Designing a minibinder for a PadR family transcriptional regulator from Pseudonocardia

Target sequence: MMRSYVQAHLDLLLLAAIRAEPGDGAAVIRHLRERSGGKFAPSSQRVYAALHHLERNRLVERYPEPRRYTLTNSGRRSLEMKRKELDSFVAGVHAVLGQGGAKARPTRAPAASPGSRSPRRG

Starting binder: SGKLSPEEEFFIFEILHDKIVEDVEEYSEEHGLSEEAVEDLVDELMNYAIVVFYARVAANPGNLSEEVIVDYVMEKVREKLAAQ

Computed backbone of the complex, before any changes:
Amino acid sequence: MMRSYVQAHLDLLLLAAIRAEPGDGAAVIRHLRERSGGKFAPSSQRVYAALHHLERNRLVERYPEPRRYTLTNSGRRSLEMKRKELDSFVAGVHAVLGQGGAKARPTRAPAASPGSRSPRRG
Amino acid sequence: SGKLSPEEEFFIFEILHDKIVEDVEEYSEEHGLSEEAVEDLVDELMNYAIVVFYARVAANPGNLSEEVIVDYVMEKVREKLAAQ
């Protein structure tokens, strides 16, 4: 069950883990498992394939000595874009489900919402 | 019967990758491959190596030392590379 959601967002999770704690692939796997309280435990094969695709797409760099992944500038931008997309998706899900917390959110400032310049750029 | 953690498996994959890159770069010097062809061959051999890795783990779960597994997998990879 959780595996499907982790797989669907694995690129986001890997970019976030590498940004937070640059290290080798074992460190990335450990970071995801520990920070999620054991919920995010993708297989080594899936992590390898995803990191390889991120590297081929120039979103991460792999260093050999010591073995370490770091984000490129493109990787940082991709992480921010993916994070914003996820935030938007989650907000949409909550709106459909009728979550009680939605009305408490400050993003619905009364009189100023339609004319504001700054929040409308994305 | 032994079992490798995901961290241990990934460490082995990283060792295999480094050895495969070395072998492919040597092969490329002899055969004049483009940078793209080198990357594609590394990808192909790594995909093969991971299949061989899991087959080896399944066939002999009682001997999962890093050195034994890496030696076995690299022997198969080198046979495949030599058949190119």

Nothing here was tested in a laboratory, so all structures and effects on binding are a model's predictions.

Problem: In the binder's first helix, E7 rests against the target's A26 and I29 and forms a salt bridge with its R33. How does E7V compare with the starting sequence?

Solution: It brings a large predicted loss, and the model cannot place the binder reliably. Valine is short and uncharged, so losing the salt bridge is a plausible cause. The start remains the parent sequence.

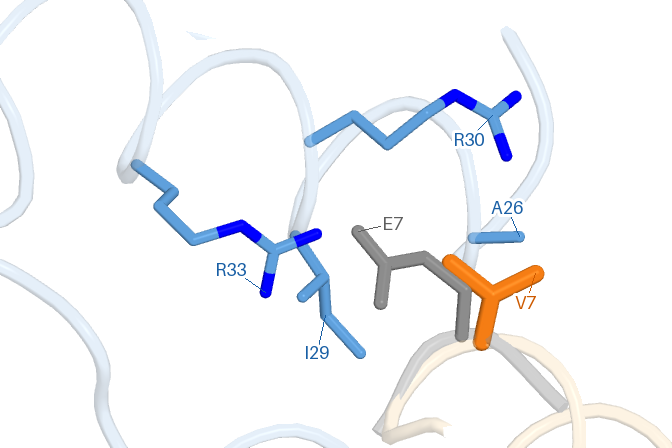
E7V near target A26, I29, R30 and R33, with the old side chain gray, the new one orange and the target blue. Here and below, any dashes link polar atoms that lie close in one sampled model; the discussion ignores those that don't recur across predictions.

Problem: Binder P6 grazes the target's I29 and S44, while Y54, in the second helix, hydrogen-bonds to target S44 and lies against Q45. What do P6D and Y54N do together?

Solution: The variant comes out behind in the prediction and is dropped. D6 meets target I29, S43 and S44, bonding to the S44 backbone. N54 hydrogen-bonds to Q45 instead of S44, and binder F13 also reaches Q45. These contacts do not explain the loss, and neither change can be blamed alone.

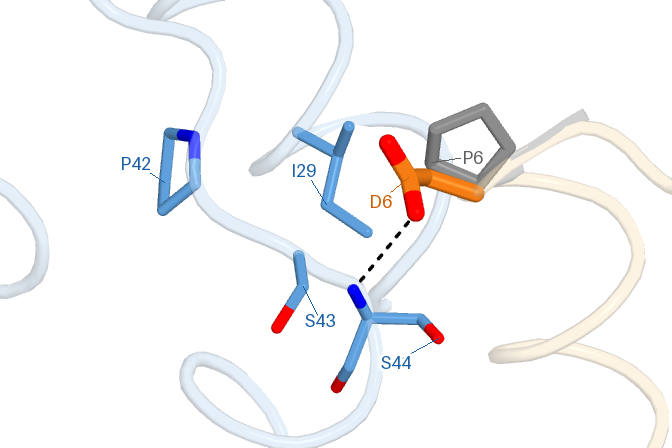
P6D beside target I29, P42, S43 and S44.

Problem: Binder F10, in the first helix, sits among the target's G25, I29, S44, V47, Y48 and L51. What happens when F10M is combined with Y54N, which replaces the tyrosine touching target S44 and Q45?

Solution: Predicted affinity rises, and this variant becomes the parent sequence. M10 keeps G25, I29, V47 and Y48, adds A26, and gives up S44 and L51, while N54 only brushes Q45. Binder P6 settles against target I29 and F13 against Q45; E14 gains a hydrogen bond to Y69, and H17 loses one to R62. Flexible methionine may fit this largely nonpolar patch better than a rigid ring, though neither change was tried alone.

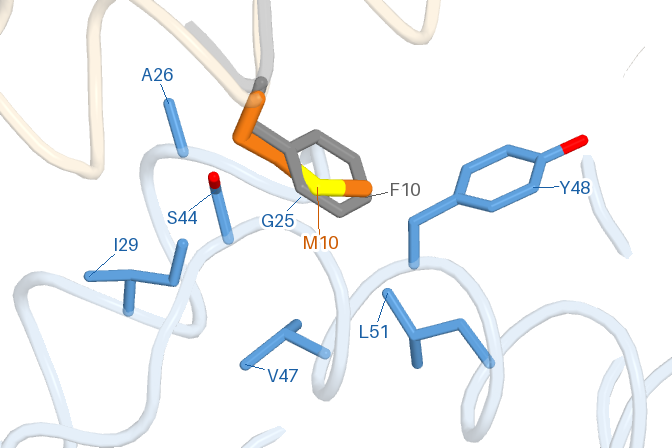
F10M among target G25, A26, I29, S44, V47, Y48 and L51.

Problem: Binder P6 now leans on the target's I29, and second-helix I50 on its Q45 and Y48. How does a variant with P6V and I50V fare?

Solution: It is far inferior by the score and is discarded. V6 touches I29 and S44, while the shorter V50 retains only Q45. Thinner packing around Y48 or the loss of proline's rigidity could be responsible, but the two cannot be separated.

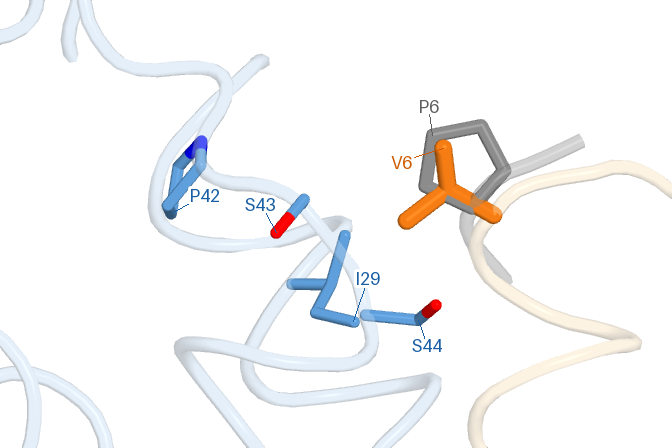
P6V beside target I29, P42, S43 and S44.

Problem: Binder M10 nestles against the target's G25, A26, I29, V47 and Y48. What follows from M10G?

Solution: Predicted affinity falls sharply, no trustworthy binding arrangement emerges, and M10 stays. Glycine probably leaves the nonpolar patch uncovered and may also loosen the helix.

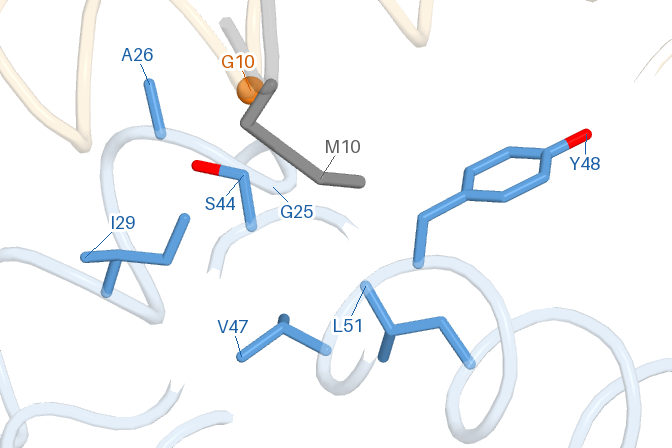
M10G among target G25, A26, I29, S44, V47, Y48 and L51.

Problem: How does M10Y, which puts a hydroxyl-bearing ring where methionine meets that same target patch, compare with the parent sequence?

Solution: This change is computed to be unfavorable and is not kept. Y10 trades A26 for L51 and hydrogen-bonds to target Y69. However, binder E14 loses its own bond to Y69, and H17 loses its hydrogen bond and packing with target Y48. The bulkier ring seems to gain contacts at its neighbors' expense.

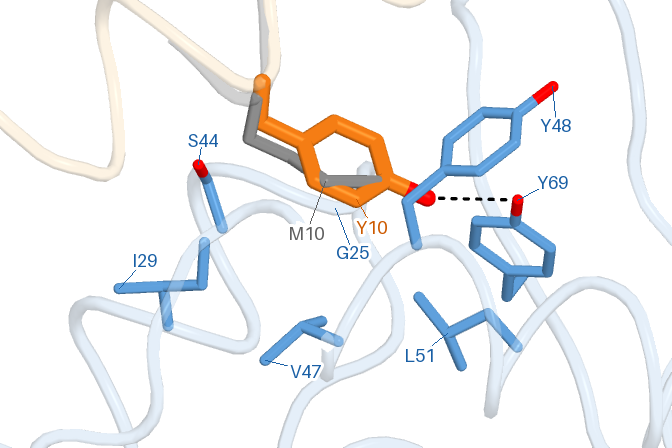
M10Y among target G25, I29, S44, V47, Y48, L51 and Y69.

Problem: Binder D18, in the first helix, forms salt bridges with the target's R62 and R67. What is the effect of D18E?

Solution: The result is a predicted loss, so D18 stays. E18 makes the same salt bridges, leaving no obvious explanation in the contacts. Perhaps the longer side chain gives up more freedom to hold them.

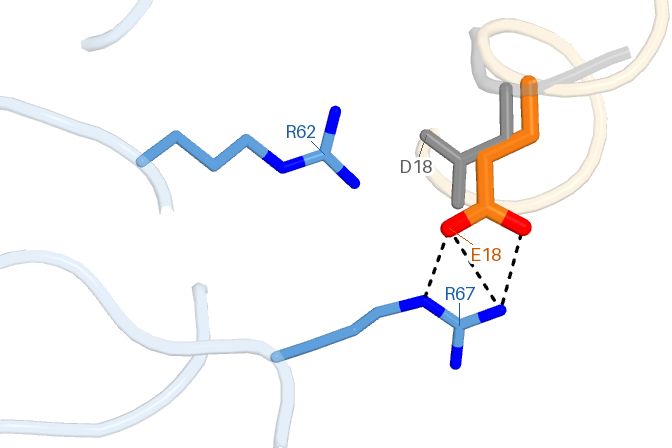
D18E with target R62 and R67.

Problem: In the second helix, binder D43 lies against the target's H52, hydrogen-bonds to it, and forms a salt bridge with target R56. How does D43V fare?

Solution: It comes out ahead in the prediction and joins the parent sequence. V43 keeps only the packing against H52. Aspartate's polar bonds may not have repaid the cost of shedding water, which valine largely avoids, and binder E39 and D40 still pair with R56.

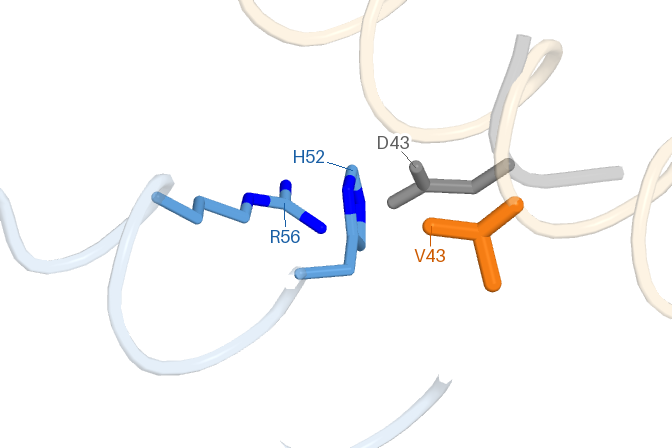
D43V with target H52 and R56.

Problem: Binder E7 still touches the target's A26 and I29 and pairs with R33. What does shortening it through E7D do?

Solution: Predicted affinity falls, and E7 is retained. D7 keeps those partners and adds packing and a salt bridge with target R30, so the contacts do not account for the result. Aspartate's weaker preference for helices may contribute.

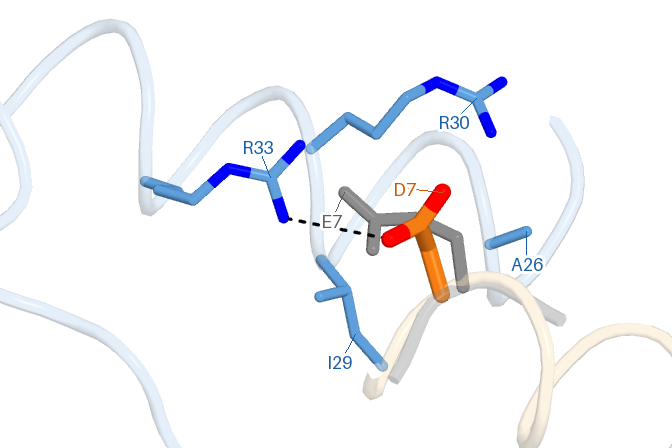
E7D near target A26, I29, R30 and R33.

Problem: Binder V21, in the first helix, has no consistent contact with the target. What comes of V21L?

Solution: The prediction is essentially unchanged, and the parent sequence stands. L21 also stays clear of the target, which probably explains the indifference.

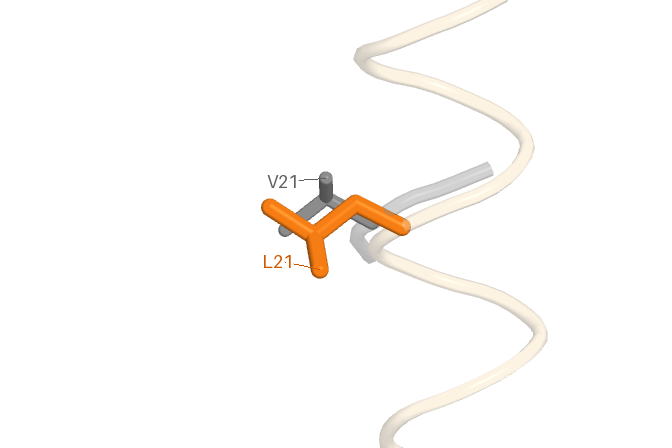
V21L, with no target residue close enough to be drawn.

Problem: Binder E14 hydrogen-bonds to the target's G25 backbone and Y69 and lies against R67, but sits near the like-charged target D24. How does E14D compare?

Solution: The two are about level by the score, so E14 remains. D14 keeps G25, Y69 and R67, escapes D24, and adds a salt bridge and a backbone hydrogen bond with target R62. Binder E7 also meets R30, and H17 meets R62. Why these apparent improvements yield nothing is unclear.

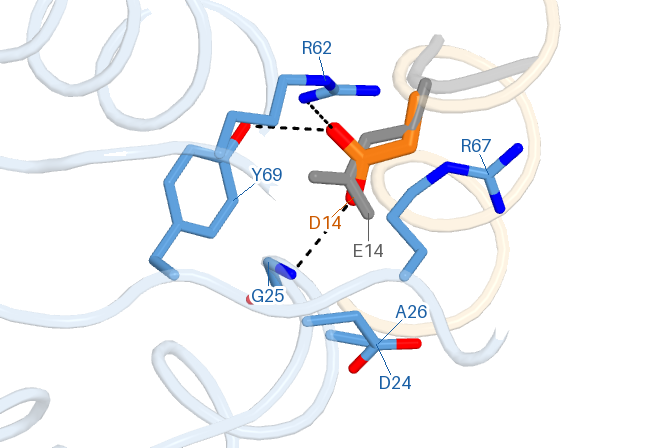
E14D among target D24, G25, A26, R62, R67 and Y69.

Problem: With V43 now in the parent sequence, binder D18 still bridges the target's R62 and R67. What does D18E do in this setting?

Solution: It again comes out behind in the prediction and is set aside. E18 keeps both bridges and presses against R62, but binder E14 loses contact with R67, and E39 and D40 lose their bridges to target R56. The extra length may nudge the binder out of position, although those losses were absent the first time.

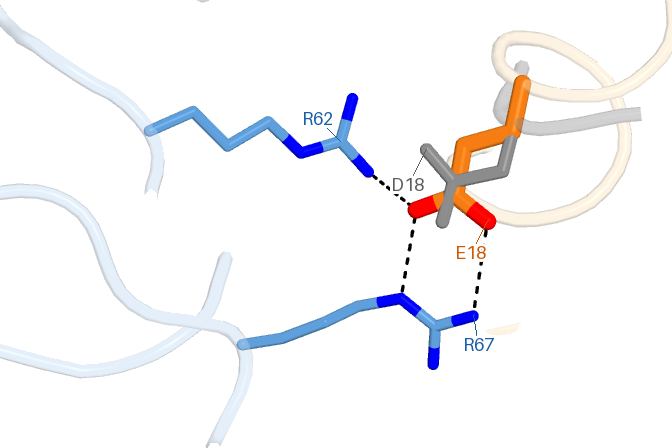
D18E with target R62 and R67.

Problem: Binder E36, in the second helix, makes only glancing contact with the target's R56. What is the effect of E36N?

Solution: There is no clear predicted gain or loss, and the change is not adopted. N36 has no lasting target contact, suggesting that this peripheral charge contributes little.

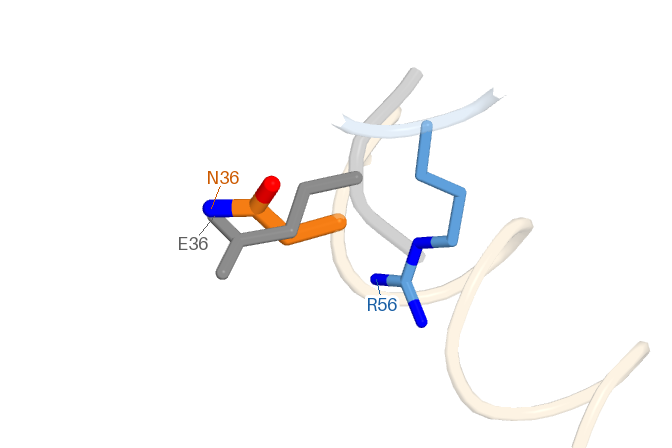
E36N near target R56.

Problem: Binder P6 touches the target's I29, and E14 engages its G25, R67 and Y69 close to D24. How do P6D and E14D fare together?

Solution: Predicted affinity holds roughly steady, and the parent sequence is kept. D6 meets I29 and S43 and bonds to the S44 backbone. D14 adds its R62 bonds but remains near D24. Binder E7 swaps A26 for R30, H17 reaches R62, and I50 touches Y48. Since E14D alone was neutral, P6D appears roughly neutral here too.

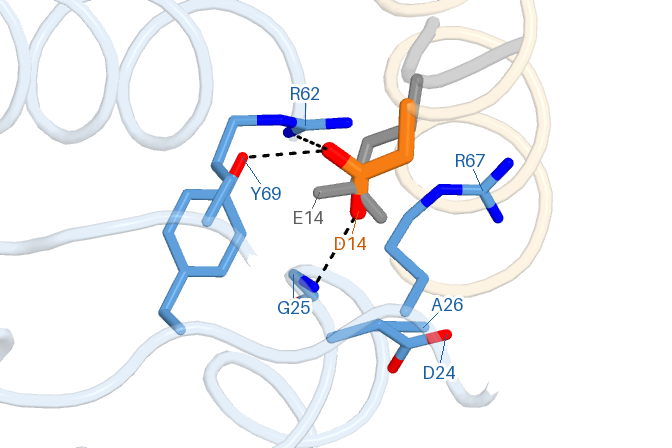
E14D among target D24, G25, A26, R62, R67 and Y69.

Problem: Binder F11, in the first helix, skims the target's D24 and R67. What happens with F11E?

Solution: The variant about ties with the parent sequence in the prediction and is not carried forward. E11 touches target A26 and brings its negative charge near D24. Water at this edge of the interface may soften the repulsion.

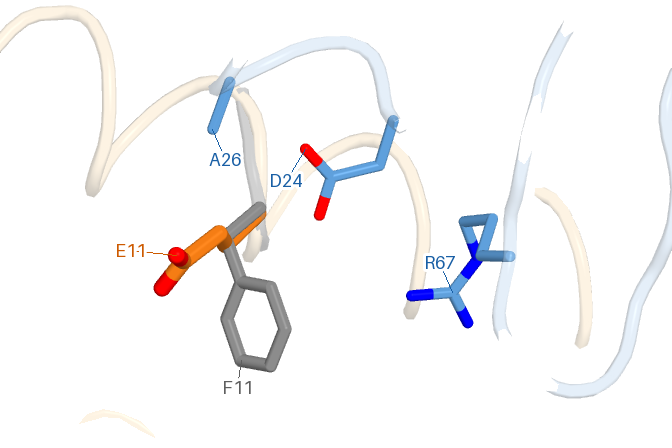
F11E near target D24, A26 and R67.

Problem: Binder E9, in the first helix, hydrogen-bonds to the target's S44. What does E9F do?

Solution: It is computed to be unfavorable, so E9 stays. F9 only grazes S44, and although the backbone of binder P6 now bonds to that serine, E14 moves away from target D24 and loses its bond to G25. A ring that cannot replace glutamate's hydrogen bond seems poorly suited to this polar spot.

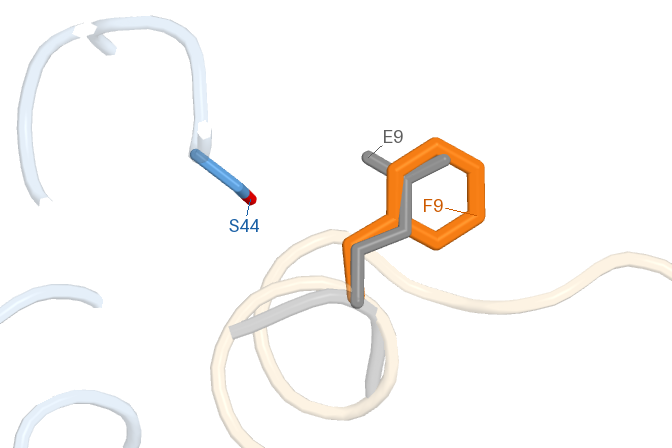
E9F beside target S44.

The best design carries F10M, D43V and Y54N. It is far superior to the start by the score, and its interface is predicted with confidence.

Final binder: SGKLSPEEEMFIFEILHDKIVEDVEEYSEEHGLSEEAVEDLVVELMNYAIVVFNARVAANPGNLSEEVIVDYVMEKVREKLAAQ

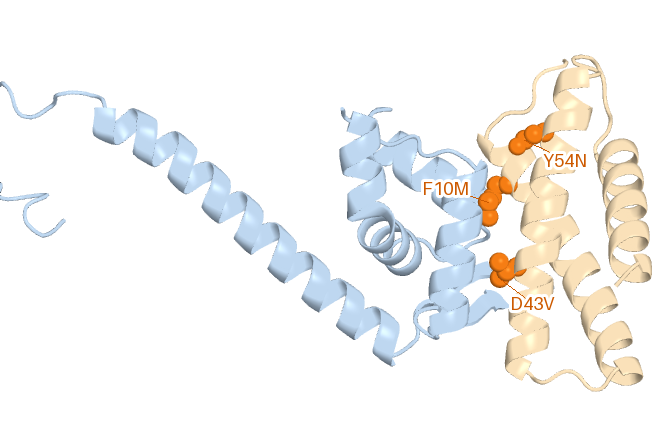
The final complex, with the target pale blue, the binder pale orange and side chains that differ from the start as orange spheres.

The predictions favor a flexible nonpolar side chain at binder position 10, covering the target's G25, A26, I29, V47 and Y48; methionine outperforms both glycine and tyrosine. Around it, they favor glutamate at 7 for target R33, glutamate at 9 for S44, and aspartate at 18 for R62 and R67. Either acid serves at 14. On the second helix, valine at 43 suits target H52 better than aspartate, while binder E39 and D40 pair with R56. Binder F13, H17 and M46 surround target Y48, though none was varied.

The predictions argue against nonpolar replacements like E7V and E9F, against altering the acid's length at 7 or 18, and against combining P6V with I50V. Binder positions 11, 21 and 36 tolerate the changes tried, and an extra hydrogen bond or salt bridge does not by itself ensure a predicted gain.